# Reading a Nanobody Interface on Serine Acetyltransferase

Target, serine acetyltransferase from Bacteroidota (possibly one domain of it): MLTQLRFFAGDVKRMAGKKKLRVAFIWLNRSFCGIFSYRLDRSLFLFFGKTYRIIRIPLIPLFNIWQAYSNIDIHYEAEIGPGINILHCSMGVVVSGKSLIGKNLTLTGGNVIGAKTEVKPRQIVLGDNCSMGANAVVLGPITIGSNVKIGAMALVVKNCGDNVTLIGVPAKEV
Starting binder, a nanobody of 114 residues: QVQLVETGGGLVQPGGSLRLSCTASGFTDDYISMTWYRQAPGKQRELVAVISIEDGSTNYTDSVRGRFTISRDNTKNMVYLQMNSLKPEDTAVYYCNVAYSDSWGQGTQVTVSS

Backbone model:
């Protein structure tokens, strides 16, 4: 539980940047609300364990409202490190609960991190400091390294190592 | 604070096998994936394998799929990496990590050389 609070502090810090006054108004930010919804949802899951699926039922309308407001749909089973930043949440974001994602993920907007076929937990893997351009899509099962830049409109369906830039459909290293 | 200790590295000939071990302590979350990374000389650290604590599901980078096996001892907070059919390109310092941890251990050197 406390881990997700610490991660959310990192998320807020990335969203606010250097402008301290923005922290005071961050609650008006739609991305803040969507990310908060995920961090709360996952904190409750980690606290209650498998019974959370039942306990969550009366909370569903609240999470639906936050998802509709933010246009951010991150499943609570997803493991995401601190510092996620979603630049244009109005374009929509979907992140599968089968994901394991490192720190400082940047999503421009219109992004999907999901699967071509049924996958098991943690079979969609992104390392640290990755970024996805507008309308880029990652489909697992897949393992993507750290410091990977995924260009706009890219469709990533093949594994890659660290420090690469991927572009195109299907995405390839440049 | 998460503390990580990697052991089991060494020198081995191509085609040989090694088993790496990792002890992770100081975390309290019930649903934490455990991972192995490696860093070859002159290269950046790359993800090798991941195992979910929740159901034991695994995933691997393409270069090791079918040759390496990640496993976990649920009672000891230990994770293992069984490395078979080792190739010279597997030479690296191997690190374990707990998902979303900022902490790294010393690592264990694996050298595959004839």
């Amino acid at each position: 539980m406390l881990t997700q609070l610490r991660f959310f502090a990192g998320d807020v810090k990335r969203m606010a940047g250097k402008k301290k006054l923005r922290v005071a108004f961050i609650w008006l930010n739609r991305s803040f609300c969507g990310i908060f919804s995920y961090r709360l949802d996952r904190s409750l899951f980690l606290f209650f364990g498998k019974t959370y699926r039942i306990i969550r039922i009366p909370l569903i309308p609240l999470f639906n409202i936050w998802q509709a407001y933010s246009n951010i749909d991150i499943h609570y089973e997803a493991e995401i490190g601190p510092g996620i930043n979603i630049l244009h949440c109005s374009m929509g974001v979907v992140v599968s609960g089968k994901s394991l994602i490192g720190k400082n993920l940047t999503l421009t907007g219109g992004n999907v991190i999901g699967a071509k076929t049924e996958v098991k937990p943690r079979q969609i893997v992104l390392g640290d400091n990755c970024s996805m351009g507008a309308n880029a899509v990652v489909l697992g099962p897949i393992t993507i390294g750290s410091n990977v830049k995924i260009g706009a409109m890219a469709l990533v369906v093949k594994n890659c190592g660290d420090n690469v830039t991927l572009i195109g459909v299907p995405a390839k290293e440049v | 604070q998460v503390q990580l200790v990697e052991t089991g590295g060494g020198l081995v000939q191509p085609g040989g096998s090694l088993r790496l071990s990792c002890t992770a302590s100081g975390f309290t979350d019930d649903y934490i994936s455990m991972t192995w990374y490696r860093q070859a000389p002159g290269k950046q650290r790359e993800l090798v394998a991941v195992i979910s604590i929740e159901d034991g599901s695994t995933n691997y980078t393409d270069s090791v799929r079918g040759r390496f096996t990640i496993s976990r001892d649920n009672t000891k907070n230990m994770v293992y990496l069984q490395m078979n059919s080792l190739k010279p390109e597997d030479t690296a310092v191997y690190y374990c990590n707990v998902a979303y941890s900022d902490s790294w251990g010393q690592g264990t050197q694996v050298t595959v050389s004839s």

Residues are numbered sequentially along each chain. The target enzyme acetylates serine on the route to cysteine. Every structure and every verdict here is computed; no experiment stands behind any of them.

Where does the nanobody sit? The modelled site combines helix residues (Phe7, Arg42, Leu46, Lys50), strand residues (Leu100, Ile101, Val125, Thr143) and loops carrying Glu79, Lys103 and the stretch from Lys120 to Gln123. Greasy patches lie among charged groups. In the starting binder, CDR1 reaches Arg42 and Glu79, CDR2 lies along the Pro121 loop, and CDR3 offers Tyr100 to Phe7 and Asp102 to Lys103.

## CDR3 at position 100

What does p.Tyr100Phe do, removing one hydroxyl from a CDR3 ring?

Result: predicted affinity rises, and this design becomes the parent sequence. Tyr100 touches only the target's Phe7. Phe100 also lies against Glu79, Ile80, Gly81, Leu100, Ile101 and Gly102. A ring without its polar hydroxyl probably suits this largely greasy surface better.

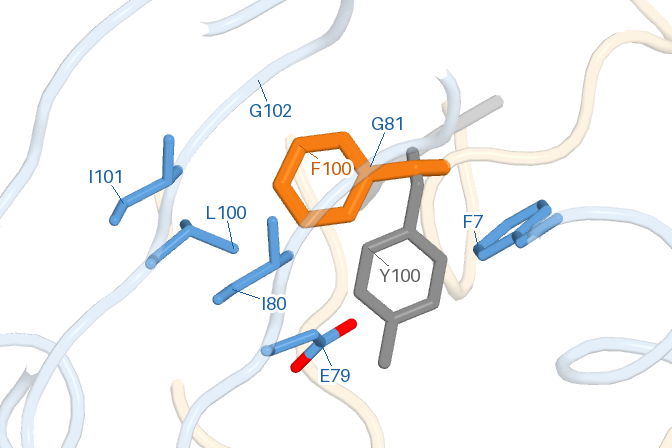
Close-up of p.Tyr100Phe, old side chain gray, new one orange, with target residues Phe7, Glu79, Ile80, Leu100 and Ile101 among those in blue. Only one of the repeated predictions is pictured each time, with dashes for its possible hydrogen bonds; the text counts only contacts that most of the models share.

## CDR1 beside Glu79, and CDR2 beside Pro121

Consider two changes at once: p.Ser33Ile in CDR1 and p.Asp55Gly in CDR2. How does the pair fare?

Result: the modelled interface deteriorates badly, and the parent sequence stays. There, the Ser33 side chain hydrogen-bonds to the target's Glu79 and Arg122, its backbone also bonds to Glu79, and Asp55 rests on Pro121. The new design has no reliable modelled placement, so its contacts cannot be read. Isoleucine cannot replace serine's side-chain hydrogen bonds, a likely part of the problem, but the two changes cannot be separated here.

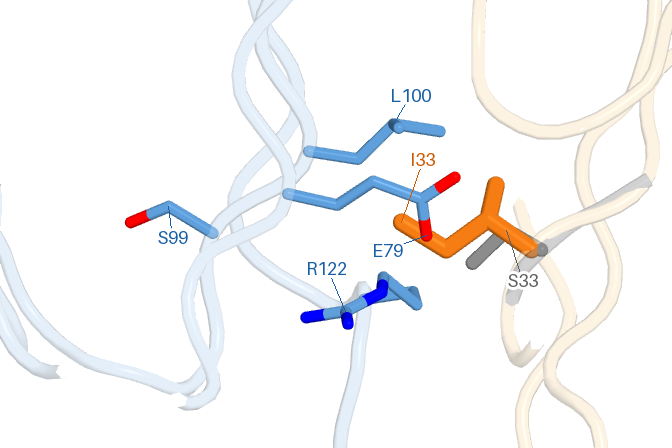
Close-up of p.Ser33Ile, the variant laid onto the earlier design's pose, with target residues Glu79, Ser99, Leu100 and Arg122.

Now p.Ser33Phe alone. Does an aromatic ring suit this CDR1 position?

Result: it is predicted to impair binding, and the parent sequence is kept. Ser33 bonds to Glu79 and Arg122; for Phe33 the model settles on no dependable arrangement. A large, nonpolar ring probably sits poorly between two charged groups.

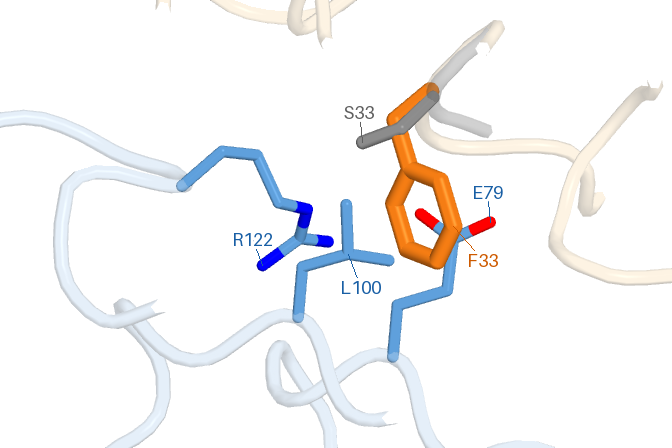
Close-up of p.Ser33Phe, the variant laid onto the earlier design's pose, with target residues Glu79, Leu100 and Arg122.

What if the side chain shrinks instead, with p.Ser33Ala?

Result: predicted affinity falls, so the parent sequence carries on. The binder shifts, and Ala33 keeps no lasting contact in place of serine's bonds to Glu79 and Arg122. Tyr31 loses Phe45, Gly49 and Lys50. In return Ile32 meets Phe7, Leu47 meets Thr143, and Ser52 hydrogen-bonds to Glu79. Alanine is small enough, so the missing hydroxyl is the likelier cause.

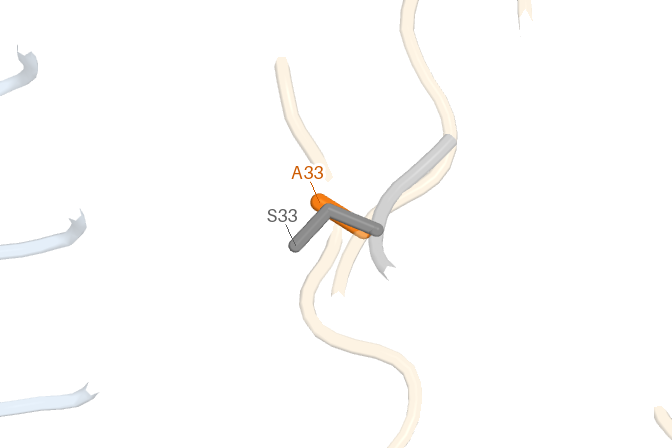
Close-up of p.Ser33Ala, the old binder laid onto the new pose, with no target residue close enough to be drawn.

Next door in CDR1, what does p.Tyr31Glu do near the target's Lys50?

Result: the modelled interface deteriorates; the parent sequence is unchanged. Tyr31 lies against Phe45, Gly49 and Lys50, its side chain bonds to the backbone of Lys50, and its own backbone bonds to Arg42. The glutamate version yields no clear pose. Opposite charge near Lys50 sounds attractive, but glutamate gives up the aromatic surface facing Phe45, which may matter more.

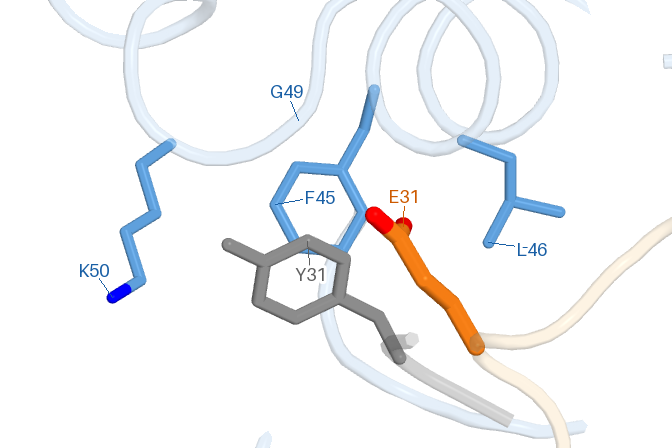
Close-up of p.Tyr31Glu, with target residues Phe45, Leu46, Gly49 and Lys50.

And p.Ser33Pro, which puts a rigid residue in CDR1?

Result: predicted affinity drops steeply, and the parent sequence remains. Serine's bonds to Glu79 and Arg122 have no visible successor, because the pose is too uncertain to read. Proline has no side-chain hydroxyl, and its backbone has no NH to offer, so it is probably a poor stand-in.

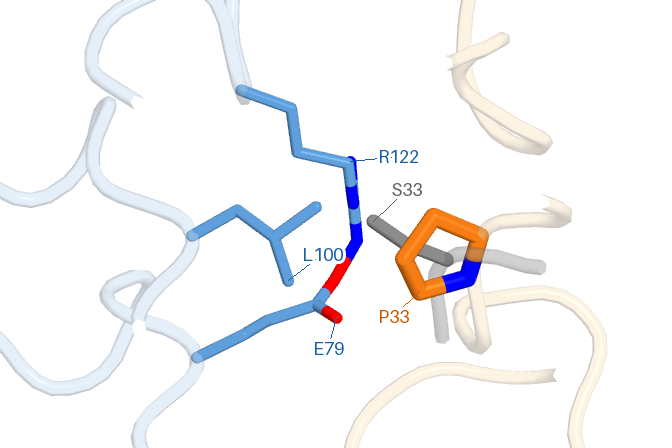
Close-up of p.Ser33Pro, with target residues Glu79, Leu100 and Arg122.

## CDR1 and CDR3 between the helix and Glu79

Take p.Asp29Phe in CDR1 together with p.Phe100Glu in CDR3. What does this exchange of greasy and charged residues do?

Result: the pair is predicted to impair binding, and the parent sequence holds. Asp29 lies only loosely near Met1 and Leu46, and Phe29 finds no stable partner. Phe100 gives up most of its broad contact. Glu100 keeps Phe7 and gains a salt bridge to Arg42 and a hydrogen bond to Gln4, yet it sits near the like-charged Glu79. That repulsion may contribute, though neither change can be blamed alone.

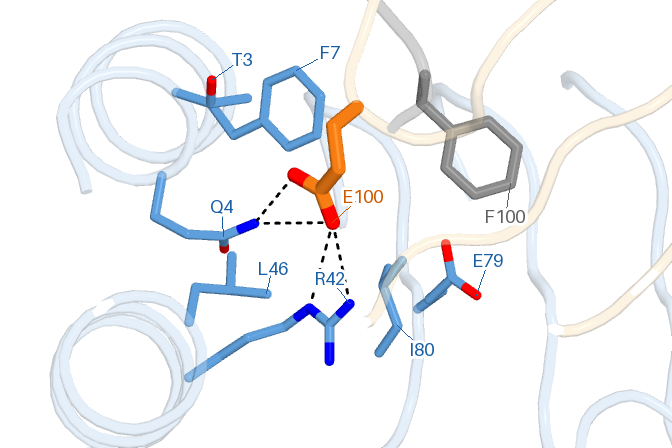
Close-up of p.Phe100Glu, with target residues Phe7, Arg42, Glu79 and Ile80 among those drawn.

How about p.Tyr31Leu with p.Ser33Glu, both in CDR1?

Result: the modelled interface collapses, leaving the parent sequence in place. Tyr31's contacts with Phe45, Gly49 and Lys50 and Ser33's bonds to Glu79 and Arg122 give way to a pose too unsure to interpret. Glutamate at 33 would bring negative charge towards Glu79, a plausible handicap, but the design does not separate the two effects.

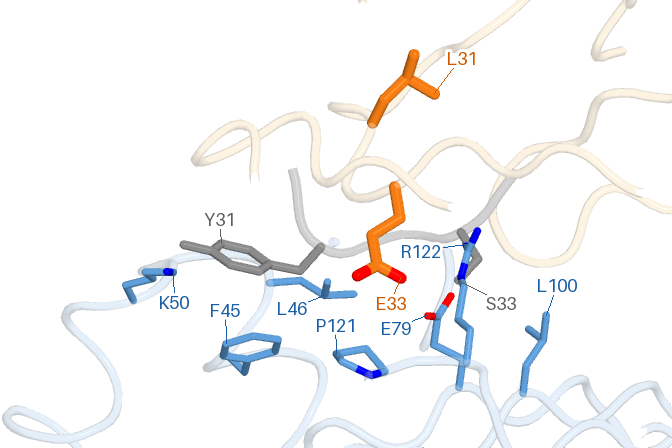
Close-up of p.Ser33Glu and p.Tyr31Leu, with target residues Phe45, Lys50, Glu79 and Arg122 among those drawn.

What of p.Tyr31Trp, one aromatic residue for another?

Result: predicted affinity holds steady, and the parent sequence is retained. Trp31 still lies against Phe45, Gly49 and Lys50 and adds Leu46, while the hydrogen bonds to Arg42 and the Lys50 backbone disappear. Preserved aromatic contact may offset those losses.

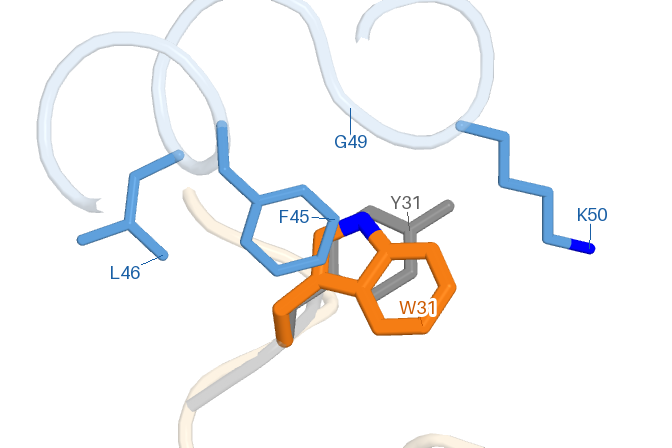
Close-up of p.Tyr31Trp, with target residues Phe45, Leu46, Gly49 and Lys50.

## CDR2 along the Pro121 loop

Does p.Asp55Pro alter the fit of CDR2?

Result: no real change is predicted, so the parent sequence stands. Asp55 rests on Pro121, and Pro55 has no stable contact. Thr58 loses its backbone bond to Gln123, while Leu47 reaches Val125 and Asn59 reaches Gln123. These gains and losses may roughly cancel.

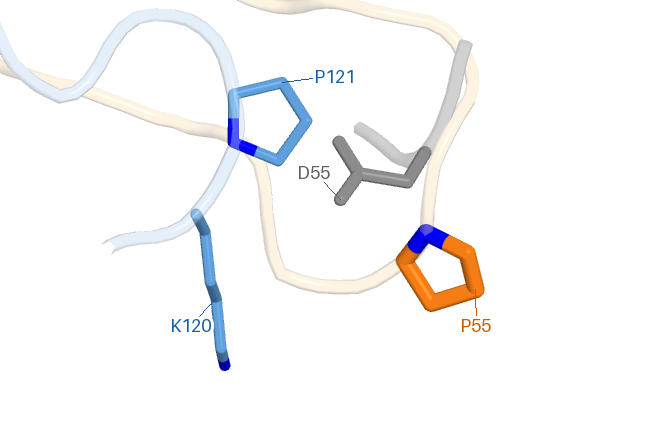
Close-up of p.Asp55Pro, with target residues Lys120 and Pro121.

What do p.Ser52Asp and p.Asp55Glu do together, near Arg122 and Pro121?

Result: the modelled interface improves, and this design is the new parent sequence. Ser52 only rests against Arg122; Asp52 forms a salt bridge with it and also touches Pro121. Glu55 stays on Pro121, as Asp55 did. Nearby, the binder's Glu54 pairs with Lys50, and Ser57's side chain bonds to the backbone of Pro121. Negative charge facing basic residues is a sensible explanation, but the credit belongs to the pair.

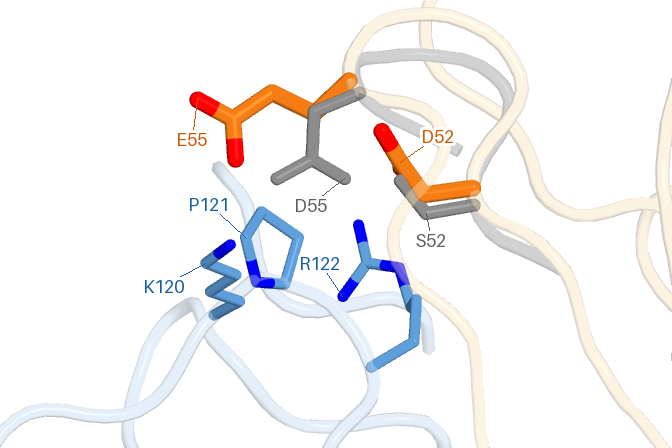
Close-up of p.Ser52Asp and p.Asp55Glu, with target residues Lys120, Pro121 and Arg122.

## CDR1 and CDR3 around the charged cluster

What happens with p.Ile32Thr, a greasy CDR1 residue made polar?

Result: predicted affinity rises strongly, and the change is carried forward into the parent sequence. Ile32 makes only slight contact with Arg42, Leu46 and Glu79. Thr32 hydrogen-bonds to Arg42, Glu79 and Arg122, and its backbone bonds to Glu79. Asp30 gains Met1 and Thr3, while Tyr31 loses Arg42, Phe45 and Gly49. A polar side chain probably suits these charged neighbours.

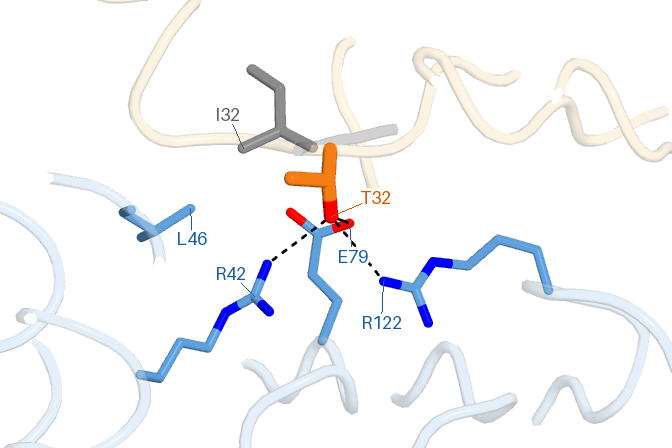
Close-up of p.Ile32Thr, with target residues Arg42, Leu46, Glu79 and Arg122.

In CDR3, can a flexible chain do the ring's work, with p.Phe100Met?

Result: it is predicted to impair binding, and the parent sequence stays. Phe100 lies on Leu100, Ile101, Gly102 and Val125; Met100 keeps only Leu100 and Gly102. Asp30 loses Thr3 and Thr32 its backbone bond to Glu79, though Tyr60 gains one to Thr143. Methionine is greasy too, so the flat aromatic face may be what counts.

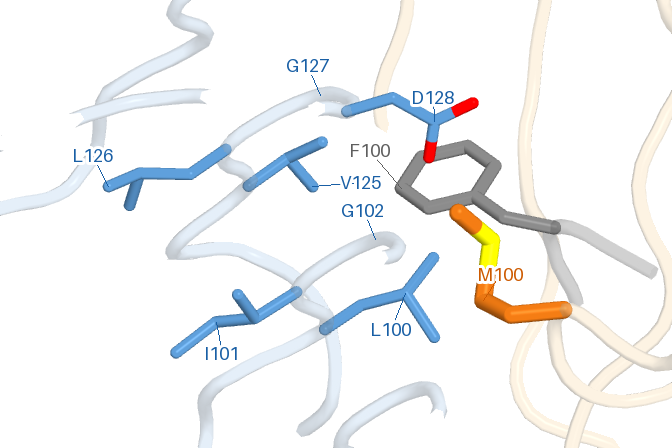
Close-up of p.Phe100Met, with target residues Leu100, Ile101, Gly102 and Val125 among those drawn.

Then p.Thr32Val: similar size, no hydroxyl. What follows?

Result: the modelled interface deteriorates, and the parent sequence keeps Thr32. The bonds to Arg42, Glu79 and Arg122 vanish, leaving faint contact. Asp30 loses Met1 and Thr3, although Tyr31 regains Arg42, Phe45 and Gly49. Because the two residues are so alike in size, the hydroxyl is the likely difference.

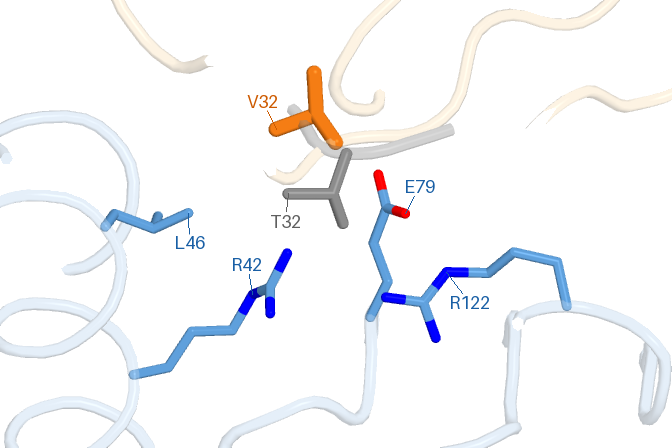
Close-up of p.Thr32Val, with target residues Arg42, Leu46, Glu79 and Arg122.

Does p.Ser33Val, also in CDR1, behave the same way?

Result: predicted affinity falls heavily, and the parent sequence is untouched. Ser33 bonds to Glu79 and Arg122 and also rests on Leu100; the valine design has no trustworthy pose to compare. Again, a nonpolar side chain cannot supply serine's hydrogen bonds.

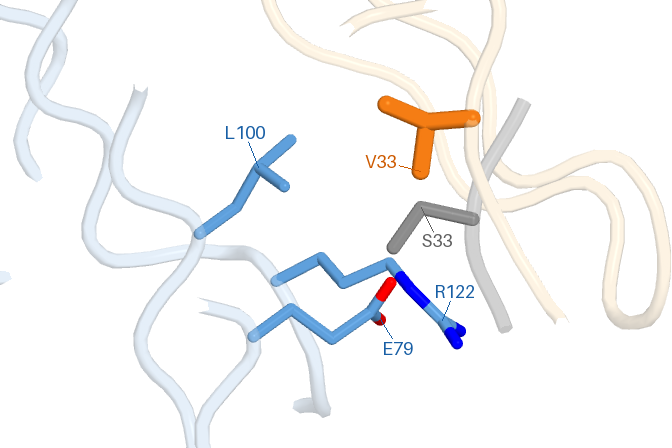
Close-up of p.Ser33Val, with target residues Glu79, Leu100 and Arg122.

## CDR2 at positions 57 and 50

What does p.Ser57Lys do beside the target's Lys120?

Result: the modelled interface suffers a large loss, so the parent sequence is kept. Ser57 touches Lys120 and bonds through its side chain to the backbone of Pro121. With Lys57, no settled pose emerges. Two positive charges close together probably repel.

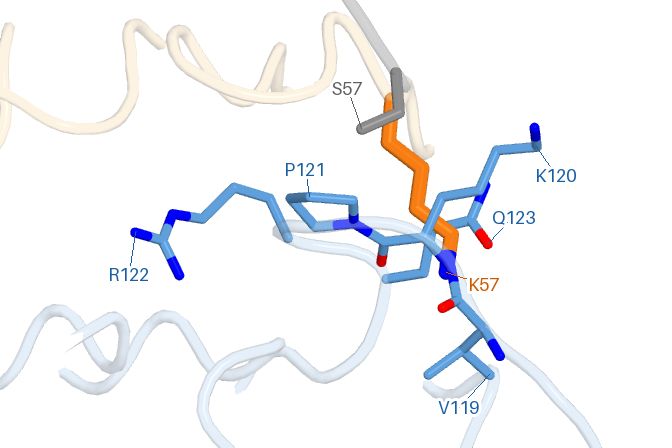
Close-up of p.Ser57Lys, the variant laid onto the earlier design's pose, with target residues Lys120, Pro121, Arg122 and Gln123 among those drawn.

And p.Val50Ile, which adds a single carbon in CDR2?

Result: it is predicted to impair binding severely, and the parent sequence prevails. Val50 rests on Leu100 and Arg122; Ile50 swaps Arg122 for Val125. Asn59 loses Gln123 and the backbone of Ile142, and Phe100 loses Val125. The extra bulk may disturb a close fit, though these contacts do not fully explain so large a fall.

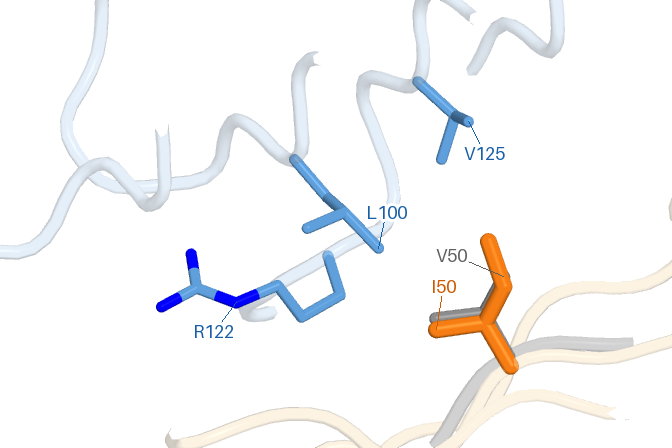
Close-up of p.Val50Ile, with target residues Leu100, Arg122 and Val125.

## The complete interface

The overall best is the design that introduced p.Ile32Thr. It also carries p.Tyr100Phe, p.Ser52Asp and p.Asp55Glu, and its predicted affinity is far above the starting binder's.

Best design: QVQLVETGGGLVQPGGSLRLSCTASGFTDDYTSMTWYRQAPGKQRELVAVIDIEEGSTNYTDSVRGRFTISRDNTKNMVYLQMNSLKPEDTAVYYCNVAFSDSWGQGTQVTVSS

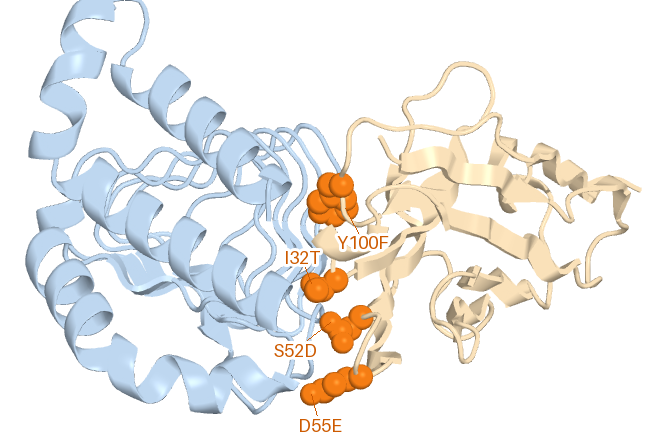
The whole final complex, target pale blue and binder pale orange, with the side chains that differ from the start as orange spheres.

What does this target want from a binder? The predictions favor small, hydroxyl-bearing residues in CDR1 where Glu79, Arg42 and Arg122 gather: threonine at 32 and serine at 33. Every replacement tried at 33 lowers the prediction, although two came with a second change. At 31, tyrosine and tryptophan score alike and glutamate does worse, but those comparisons predate Thr32, which loosens Tyr31's contacts.

In CDR3, phenylalanine at 100 is favored over tyrosine and methionine against the greasy strand surface. Glutamate also fares worse there, but only alongside another change.

In CDR2, acidic residues at 52 and 55 do well as a pair near Arg122 and Pro121. Position 55 alone seems tolerant, since proline costs nothing there. Valine at 50 and serine at 57 are best left small; avoid extra bulk at the first and positive charge at the second. Asp62 with Asn159, and Asp102 with Lys103, contribute contacts in the best model, but no change tests them.